Notes on an antibody Fv against a bacterial aminomethyltransferase C-terminal domain-containing protein

The surface that the Fv covers is mostly beta strand, with short connecting loops. It offers glutamates, arginines, a tyrosine, a histidine and exposed backbone, mainly to VH, and a less polar, proline-bearing patch to VL. All structures and binding changes here come from computation, and none is measured in the lab.

Target sequence: MQGVQMAGKRLPLPGTKVYVEGREVGEVSSGVFSPMLDCGIAFAFVDSSIPLGTPCTLELRGRHEPATIVSKRFLKKAKS

Starting Fv: VH: EVQLQESGPSLVKPSQTLSLTCSVTGVSISSYFLNWIRKFPGNKFEYMGYIFSSGGAYYNPSLKSRISFTRDTSKNQFYLKLNSVTTEDTATYYCAIGAAYIWGAGTTVTVSS VL: DVVMTQSPVSLPVSLGDQASISCRSSQSLVYYNGVNYLHWFLQKPGQSPKLLIYKGSNRASGVPDRFSGSGSGTDFTFKISRVEAEDLGVYFCFQYMSDPYTFGGGTKLEIK

This is the structural model for those sequences.
Amino acid sequence: MQGVQMAGKRLPLPGTKVYVEGREVGEVSSGVFSPMLDCGIAFAFVDSSIPLGTPCTLELRGRHEPATIVSKRFLKKAKS
Amino acid sequence: EVQLQESGPSLVKPSQTLSLTCSVTGVSISSYFLNWIRKFPGNKFEYMGYIFSSGGAYYNPSLKSRISFTRDTSKNQFYLKLNSVTTEDTATYYCAIGAAYIWGAGTTVTVSS
Amino acid sequence: DVVMTQSPVSLPVSLGDQASISCRSSQSLVYYNGVNYLHWFLQKPGQSPKLLIYKGSNRASGVPDRFSGSGSGTDFTFKISRVEAEDLGVYFCFQYMSDPYTFGGGTKLEIK
């Protein structure tokens, strides 16, 4: 399990697909807004071969929303 | 050895619907972006859009009212429909997978009465 | 849309010459961790585009080392160290950072 930091404020729902380079690499398990980062953040199951810091996108309502793969630890800090 | 091949009509009359098929071998389409791209005369490309692995689609806003994409994962094929064509839609049409990593051979479509 | 500006439009060369093609984007293509969302393609007459350089500087499988890509952000350069006859065709830069994805106008590499 890793984290996803959205570029924007939209919250990904559980089941939202995560893509790198046009390939599905994972799926969101839970999402929440971070007031500290002023953006959406999520926990996600992501292919373990994908490095932290990798740019990704999430499918939200048929649109391609930019995000970044981040560590679970970073995400836990940002949630508070 | 991933291969993509476009198929469909080479000539379509104005106001008709253009329908194209992309047939894929060597990889399952189920987990990739499935793209349609066209090249106009004069070396101008337009990225028409793509299908997500979920089955949802992104359409280039310039085409949104006229275009639709579908797929059939059991046949490993995906499809383009472009409604109400004009001579401005004359182009070579390509399918591609992923972030445009692998392309089909292309099919030339002429819109003419 | 992100505008991709390629120069020159036509590049006449002698075999064995170096060739250099410029591509500029209207917005930055570099994202988190320094990755550039830019490809370079070659399209030979009658063929589909072939990926040569991905992510700004990485040679695709089977691409000779005489081909290279460099640059970051908004300014990118594609080079051929020694042009061979099979290198003739039209070269395109391509961005996949922002929807809709967009291409440069092309550079025709031809023998003078």
């Amino acid at each position: 399990m890793q984290g996803v930091q959205m570029a924007g404020k939209r919250l990904p729902l559980p089941g939202t697909k995560v893509y790198v380079e046009g390939r599905e690499v994972g799926e969101v398990s839970s999402g929440v807004f971070s007031p500290m980062l002023d953006c959406g953040i999520a926990f996600a199951f992501v292919d373990s071969s994908i490095p932290l810091g990798t740019p990704c996108t999430l499918e939200l309502r048929g649109r391609h929303e930019p995000a970044t793969i981040v560590s679970k630890r970073f995400l836990k800090k940002a949630k508070s | 050895e991933v291969q993509l091949q476009e198929s469909g009509p080479s000539l379509v009359k104005p106001s008709q619907t253009l329908s194209l098929t992309c047939s894929v071998t060597g990889v399952s389409i189920s987990s990739y972006f499935l793209n349609w791209i066209r090249k106009f005369p004069g070396n101008k490309f337009e990225y028409m859009g793509y299908i997500f692995s979920s089955g949802g689609a992104y359409y280039n806003p310039s085409l949104k009212s006229r275009i639709s994409f579908t797929r059939d994962t059991s046949k490993n094929q995906f499809y383009l429909k472009l409604n109400s064509v004009t001579t401005e839609d004359t182009a070579t049409y390509y399918c591609a997978i992923g972030a445009a990593y692998i392309w089909g051979a292309g099919t030339t479509v002429t819109v003419s009465s | 849309d992100v505008v991709m500006t390629q120069s020159p439009v036509s590049l006449p060369v002698s075999l064995g010459d170096q060739a250099s093609i410029s591509c500029r984007s209207s917005q930055s293509l570099v994202y988190y961790n320094g990755v550039n969302y830019l490809h370079w393609f070659l399209q030979k007459p009658g063929q589909s585009p072939k990926l040569l350089i991905y992510k700004g500087s990485n040679r695709a499988s089977g691409v000779p080392d005489r081909f290279s890509g460099s640059g970051s952000g908004t300014d990118f350069t594609f080079k051929i160290s020694r042009v061979e006859a099979e290198d003739l065709g039209v070269y395109f830069c391509f961005q996949y950072m922002s929807d809709p994805y967009t291409f440069g106008g092309g550079t025709k590499l031809e023998i003078k």

Numbering is sequential along each chain. Binder residues carry a VH or VL label, and unlabelled residues are the target's. Each variant is built on, and compared with, the best design so far, called the parent.

VH Phe33→Leu leaves the predicted hold on the target about as it was. Leucine in this CDR-H1 position keeps the packing on Tyr19, Gly22 and His64 and the backbone hydrogen bond to Gly22, so an aromatic ring seems unnecessary. The parent stays.

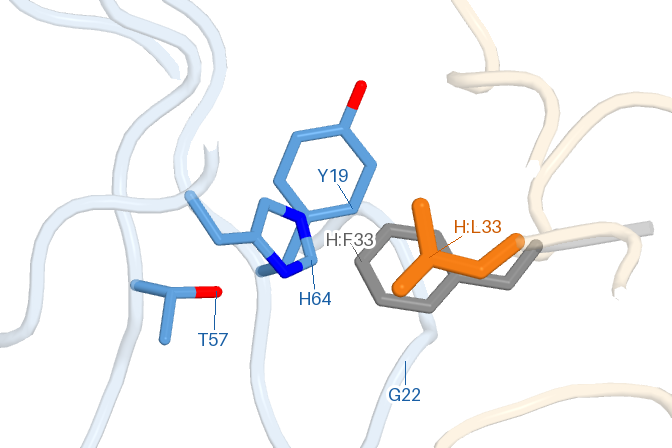
VH Phe33→Leu near target Tyr19, Gly22 and His64, with the old side chain gray, the new one orange and target residues blue. In every panel, a dashed line is a polar contact in that particular model; a bond that most other predictions lack is treated as absent in the text.

With the parent as the baseline, VL Ser98→Ala keeps predicted affinity roughly level. Neither side chain makes steady target contact from this CDR-L3 position. The change is not kept.

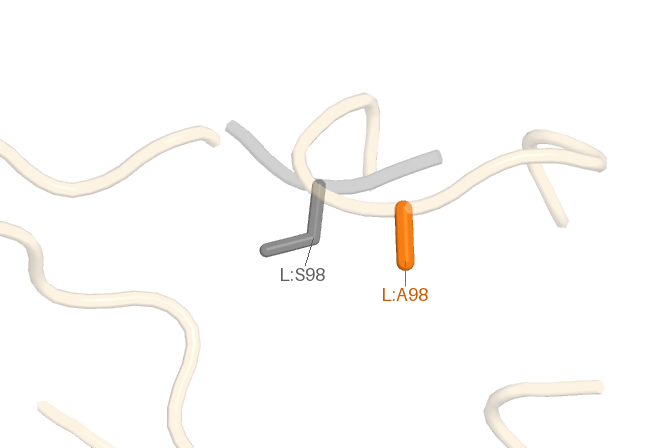
VL Ser98→Ala, with no target residue close enough to draw.

Looking at VH Tyr101→His/VL Tyr32→Phe, the computed verdict is favorable. In CDR-H3, histidine still packs on Glu21, though without the tyrosine's hydrogen bond in this model. In CDR-L1, phenylalanine keeps Thr68 and adds Ala7, a small nonpolar neighbor that may suit a ring with no hydroxyl. Neither change can be credited alone, and both enter the parent.

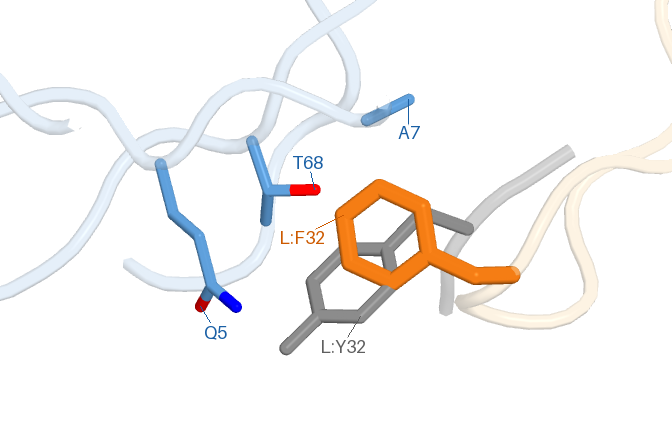
VL Tyr32→Phe near target Gln5, Ala7 and Thr68, with the old binder laid onto the new pose.

One would expect the VH Gly98→Ile variant to bind far more weakly than the parent. The CDR-H3 glycine only grazes Glu21 and Gly22, and with isoleucine the complex cannot be placed reliably. A branched side chain probably lacks room or distorts the loop. Glycine stays.

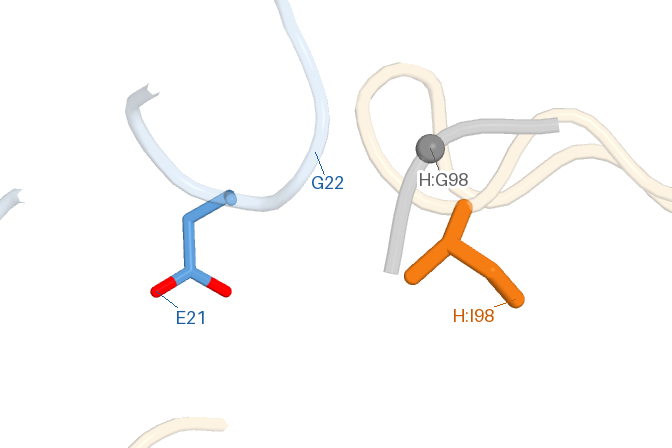
VH Gly98→Ile near target Glu21 and Gly22, with the variant laid onto the earlier pose.

Binding-wise, the VH Ser31→Lys variant is predicted to be improved. The CDR-H1 serine holds Glu24 only backbone to backbone. Lysine keeps that bond, lies against the glutamate and forms a salt bridge with it, which likely explains the gain. This becomes the parent.

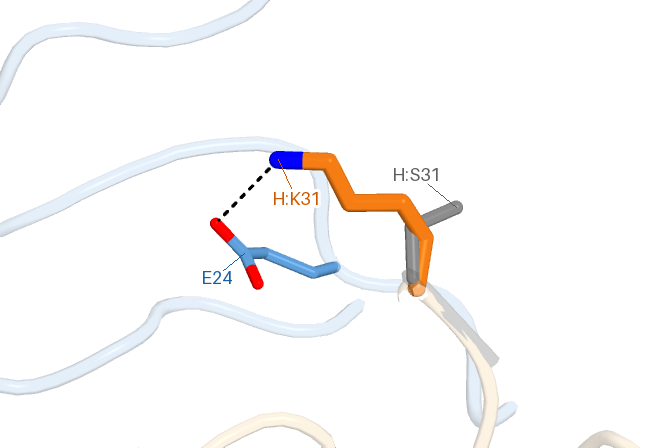
VH Ser31→Lys beside target Glu24.

VH Tyr32→Arg leaves the modelled hold much looser. The CDR-H1 tyrosine rests against Arg23, whereas the variant has no trustworthy pose. Replacing that ring with a positive charge beside a target arginine plausibly trades packing for repulsion. The change is dropped.

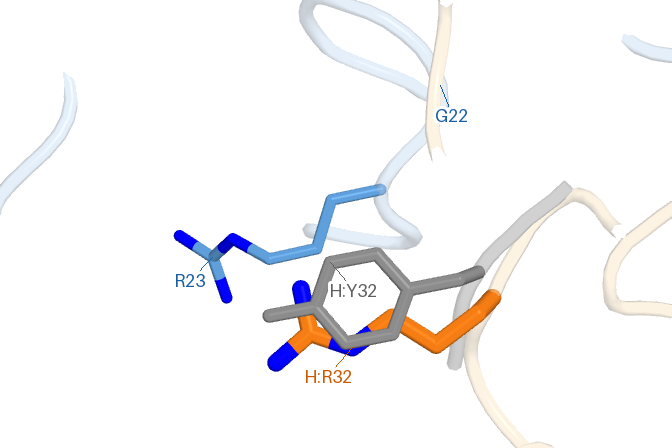
VH Tyr32→Arg near target Gly22 and Arg23, with the variant laid onto the earlier pose.

Against the parent, VH Ser53→Pro sharply lowers predicted affinity. This CDR-H2 serine packs on and hydrogen-bonds to Tyr19 and Glu24, and its backbone also bonds to Tyr19. Proline has neither a hydroxyl nor a backbone NH, which may be why no dependable pose emerges. Serine stays.

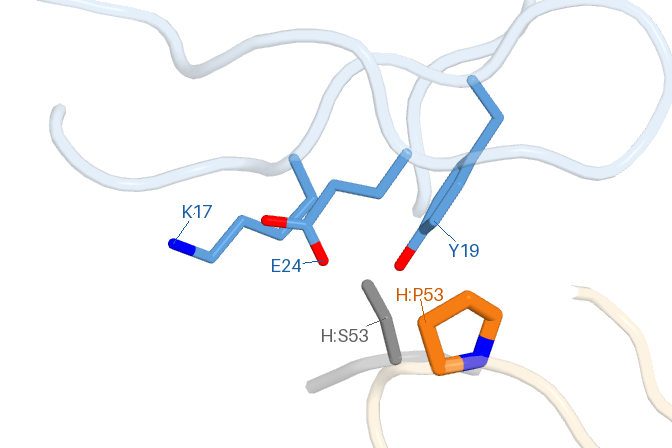
VH Ser53→Pro near target Lys17, Tyr19 and Glu24.

For VH Lys31→Thr, the computed verdict is unfavorable. The backbone bond to Glu24 survives, but the salt bridge and packing go, supporting the idea that lysine's reach and charge help. Lysine stays.

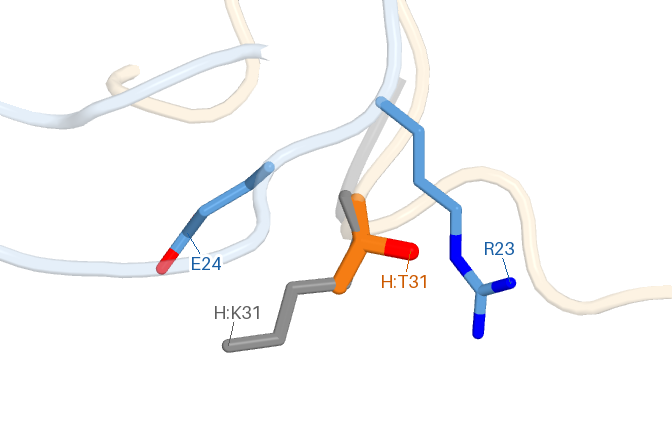
VH Lys31→Thr near target Arg23 and Glu24.

One would expect VH Ser53→Ala to weaken binding greatly. Again the pose is uncertain. Alanine removes only the hydroxyl, so the side-chain bonds to Tyr19 and Glu24 appear to matter in their own right. The parent is retained.

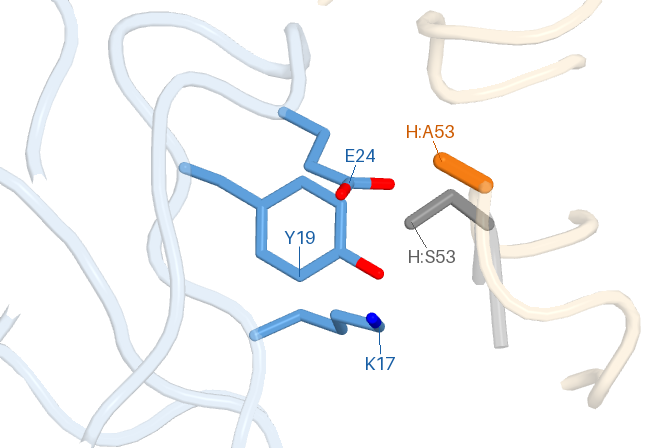
VH Ser53→Ala near target Lys17, Tyr19 and Glu24.

In predicted binding, the VH Ala99→Glu variant is essentially unchanged. The CDR-H3 alanine packs on Glu21 and bonds to its backbone. Glutamate loses that bond but also touches Gly22, while VL Lys55 gains a salt bridge to Glu21. These shifts and others may cancel, and alanine stays.

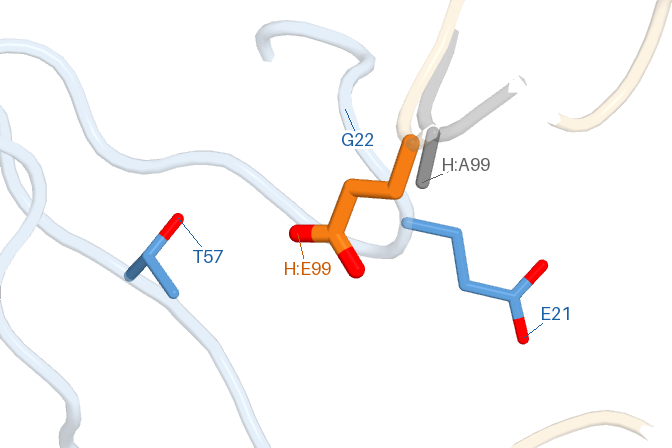
VH Ala99→Glu near target Glu21, Gly22 and Thr57.

VH Phe52→Asn/VL Tyr31→His leaves the predicted hold much tighter. In CDR-H2, phenylalanine lies across Tyr19, Glu59, Gly62 and Arg63. Asparagine packs on Tyr19 and His64 and hydrogen-bonds to Glu59, perhaps a better match for this polar patch. In CDR-L1, histidine rests on Pro55, giving up the tyrosine's packing and hydrogen bonds at the backbone-rich Ala7, Pro66 and Ala67 site. The contacts do not readily explain so large a gain, and neither change is isolated. Both are carried forward.

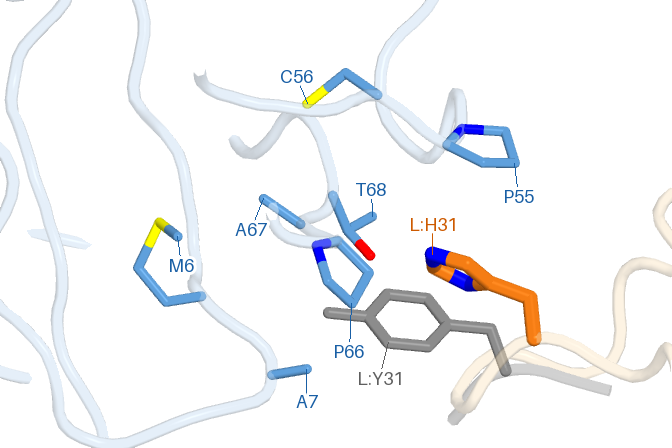
VL Tyr31→His near target Ala7, Pro55, Pro66 and Ala67.

With that parent as the baseline, VH Phe33→Val raises predicted affinity. Valine lets go of His64 but keeps Tyr19 and both the packing and backbone bond at Gly22. VH Asn52 trades its Tyr19 contact for packing on Glu59 and a bond to the Gly62 backbone, and the VH Ser53 backbone regains a bond to Tyr19. The smaller side chain may let CDR-H2 settle, an effect the bulkier leucine, tried in an earlier parent, perhaps could not offer. Valine joins the parent.

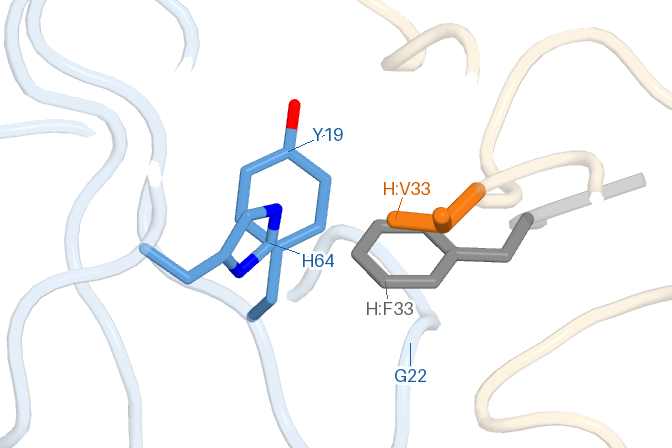
VH Phe33→Val near target Tyr19, Gly22 and His64.

Looking at VH Lys31→Ser/VH Ser53→Thr, the computed verdict is neutral. The Glu24 salt bridge disappears, while threonine preserves the hydrogen bonds to Tyr19 and Glu24 and adds packing on both. That packing may offset the lost charge, though threonine is not tested alone. Neither change is kept.

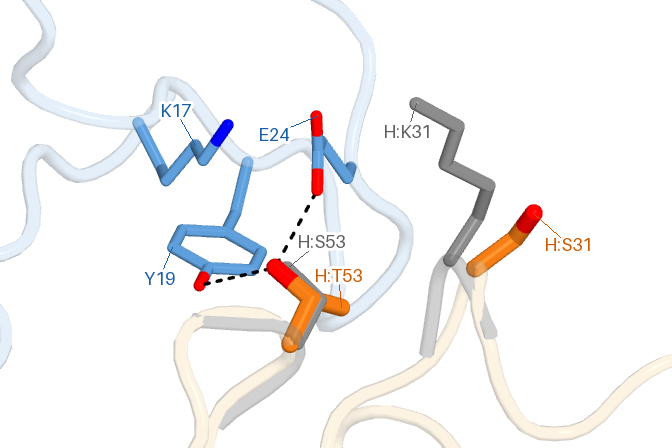
VH Lys31→Ser/VH Ser53→Thr near target Lys17, Tyr19 and Glu24.

One would expect the VH Ser54→Leu/VL Asp99→Gln variant to bind far more weakly. In CDR-H2, leucine replaces a hydrogen bond to Glu59 with packing on Lys17 and Glu59, and VH Asn52 loses its grip on Glu59 and Gly62. In CDR-L3, glutamine gives up the aspartate's salt bridge and packing with Arg63. Either could contribute, and both are dropped.

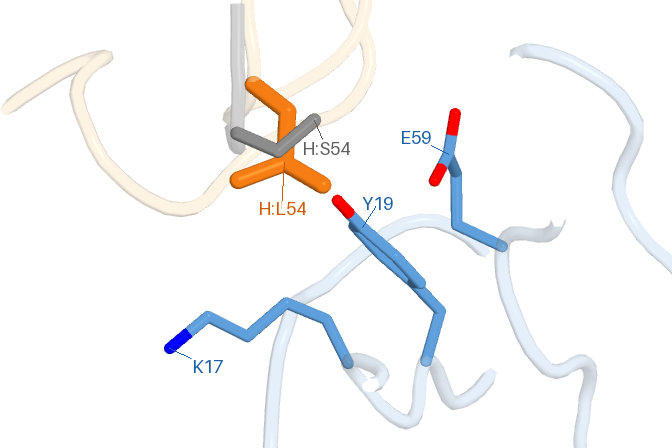
VH Ser54→Leu near target Lys17, Tyr19 and Glu59.

Binding-wise, the VH Ser54→Arg variant is predicted to be badly impaired. Arginine forms a salt bridge with Glu59, but it also lies against the like-charged Lys17, and VH Asn52 loses its Glu59 packing and Gly62 bond. The new charge pair apparently cannot repay that disruption. Serine stays.

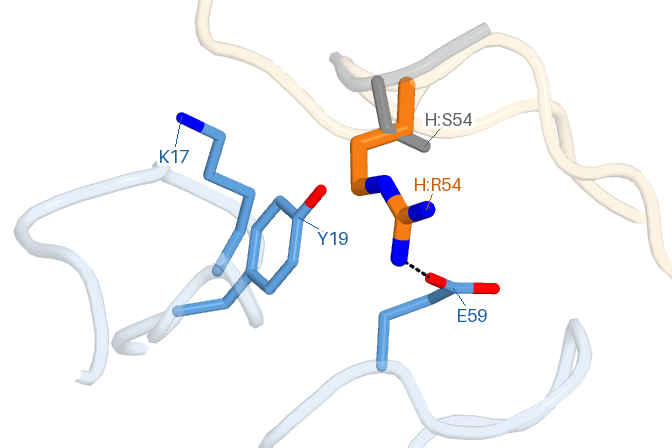
VH Ser54→Arg near target Lys17, Tyr19 and Glu59.

VH Ser54→Leu alone leaves the modelled hold far looser. Leucine again meets Lys17 and Glu59, and VH Asn52 loses the same contacts as in the paired variant. This change suffices for a large loss, leaving the cost of VL Asp99→Gln unknown. With arginine also faring poorly, bulk seems to be the shared problem. The parent stands.

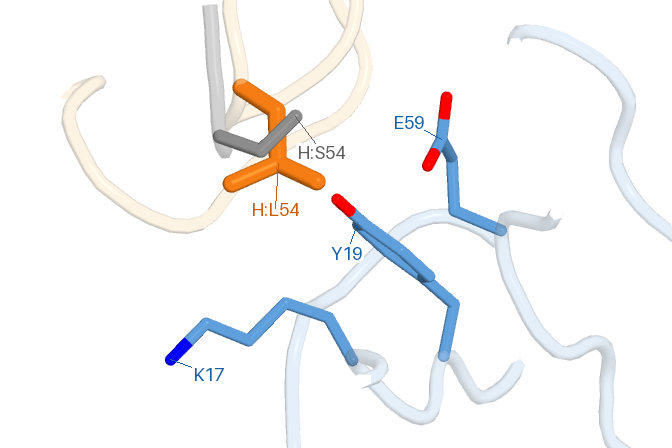
VH Ser54→Leu as a single change, near target Lys17, Tyr19 and Glu59.

Relative to the parent, VH Tyr50→Leu/VL Asn33→Tyr greatly lowers predicted affinity. In CDR-H2, the tyrosine's packing on His64 dwindles to a faint touch on Gly62 and His64. In CDR-L1, the new ring reaches Thr68 and Val70 but forfeits the asparagine's bond to the Gly53 backbone. The loss cannot be assigned to either, and neither is kept.

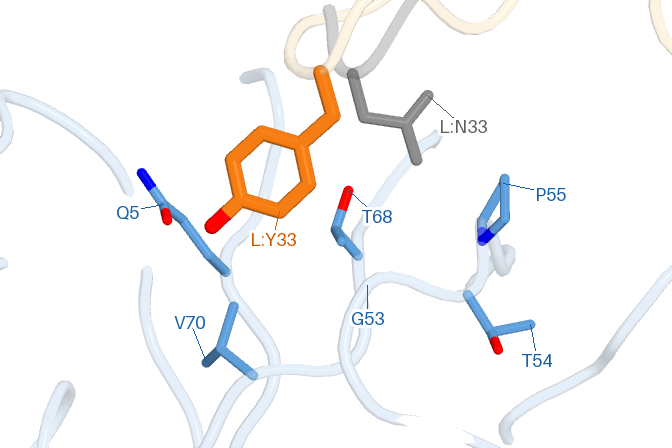
VL Asn33→Tyr near target Gly53, Thr68 and Val70.

For VL Phe32→Ile, the computed verdict is neutral. Phenylalanine covers Gln5, Met6, Ala7 and Thr68, while isoleucine reaches only Ala7, and VL His31 loses its bond to the Ala67 backbone. The lost contacts evidently count for little in the prediction. Phenylalanine stays.

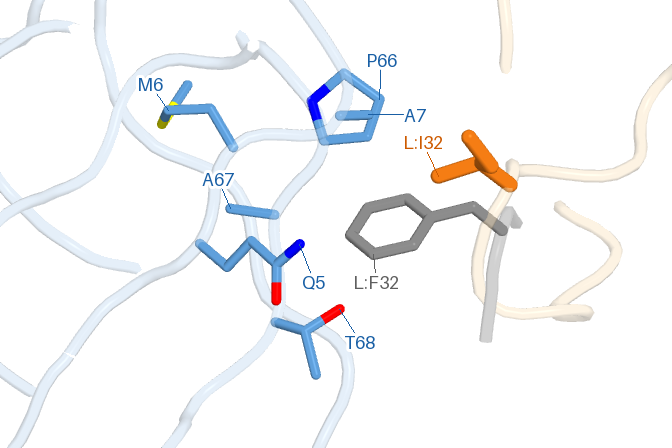
VL Phe32→Ile near target Gln5, Met6, Ala7 and Thr68.

The best design overall carries VH Ser31→Lys/Phe33→Val/Phe52→Asn/Tyr101→His and VL Tyr31→His/Tyr32→Phe. It is predicted to bind far better than the start, with a confidently modelled interface.

Final Fv: VH: EVQLQESGPSLVKPSQTLSLTCSVTGVSISKYVLNWIRKFPGNKFEYMGYINSSGGAYYNPSLKSRISFTRDTSKNQFYLKLNSVTTEDTATYYCAIGAAHIWGAGTTVTVSS VL: DVVMTQSPVSLPVSLGDQASISCRSSQSLVHFNGVNYLHWFLQKPGQSPKLLIYKGSNRASGVPDRFSGSGSGTDFTFKISRVEAEDLGVYFCFQYMSDPYTFGGGTKLEIK

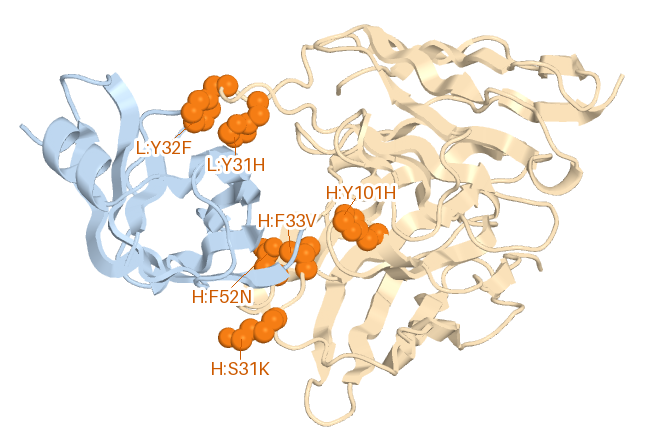
The final complex, with the target pale blue, the binder pale orange and side chains that differ from the start as orange spheres.

Against this target, the predictions favor small polar side chains in CDR-H2: a hydroxyl at VH 53 for Tyr19 and Glu24, serine at VH 54 for Glu59, and asparagine at VH 52, though that arrives only as part of a pair. In CDR-H1 they favor lysine at VH 31 for Glu24, tyrosine at VH 32 against Arg23, and compact valine at VH 33 over Tyr19 and Gly22. Glu21 is held by VH Ala99, VH His101 and VL Tyr96, with glycine preferred at VH 98. VH Tyr50 on His64, VL Asn33 at Gly53 and VL Asp99 at Arg63 are reasonable to keep, although none is changed alone. VL His31 lies on Pro66 and Ala67, and either nonpolar side chain tried at VL 32 serves beside Ala7. The predictions disfavor bulk at VH 54 or VH 98, positive charge facing Arg23, and removal of the VH 53 hydroxyl.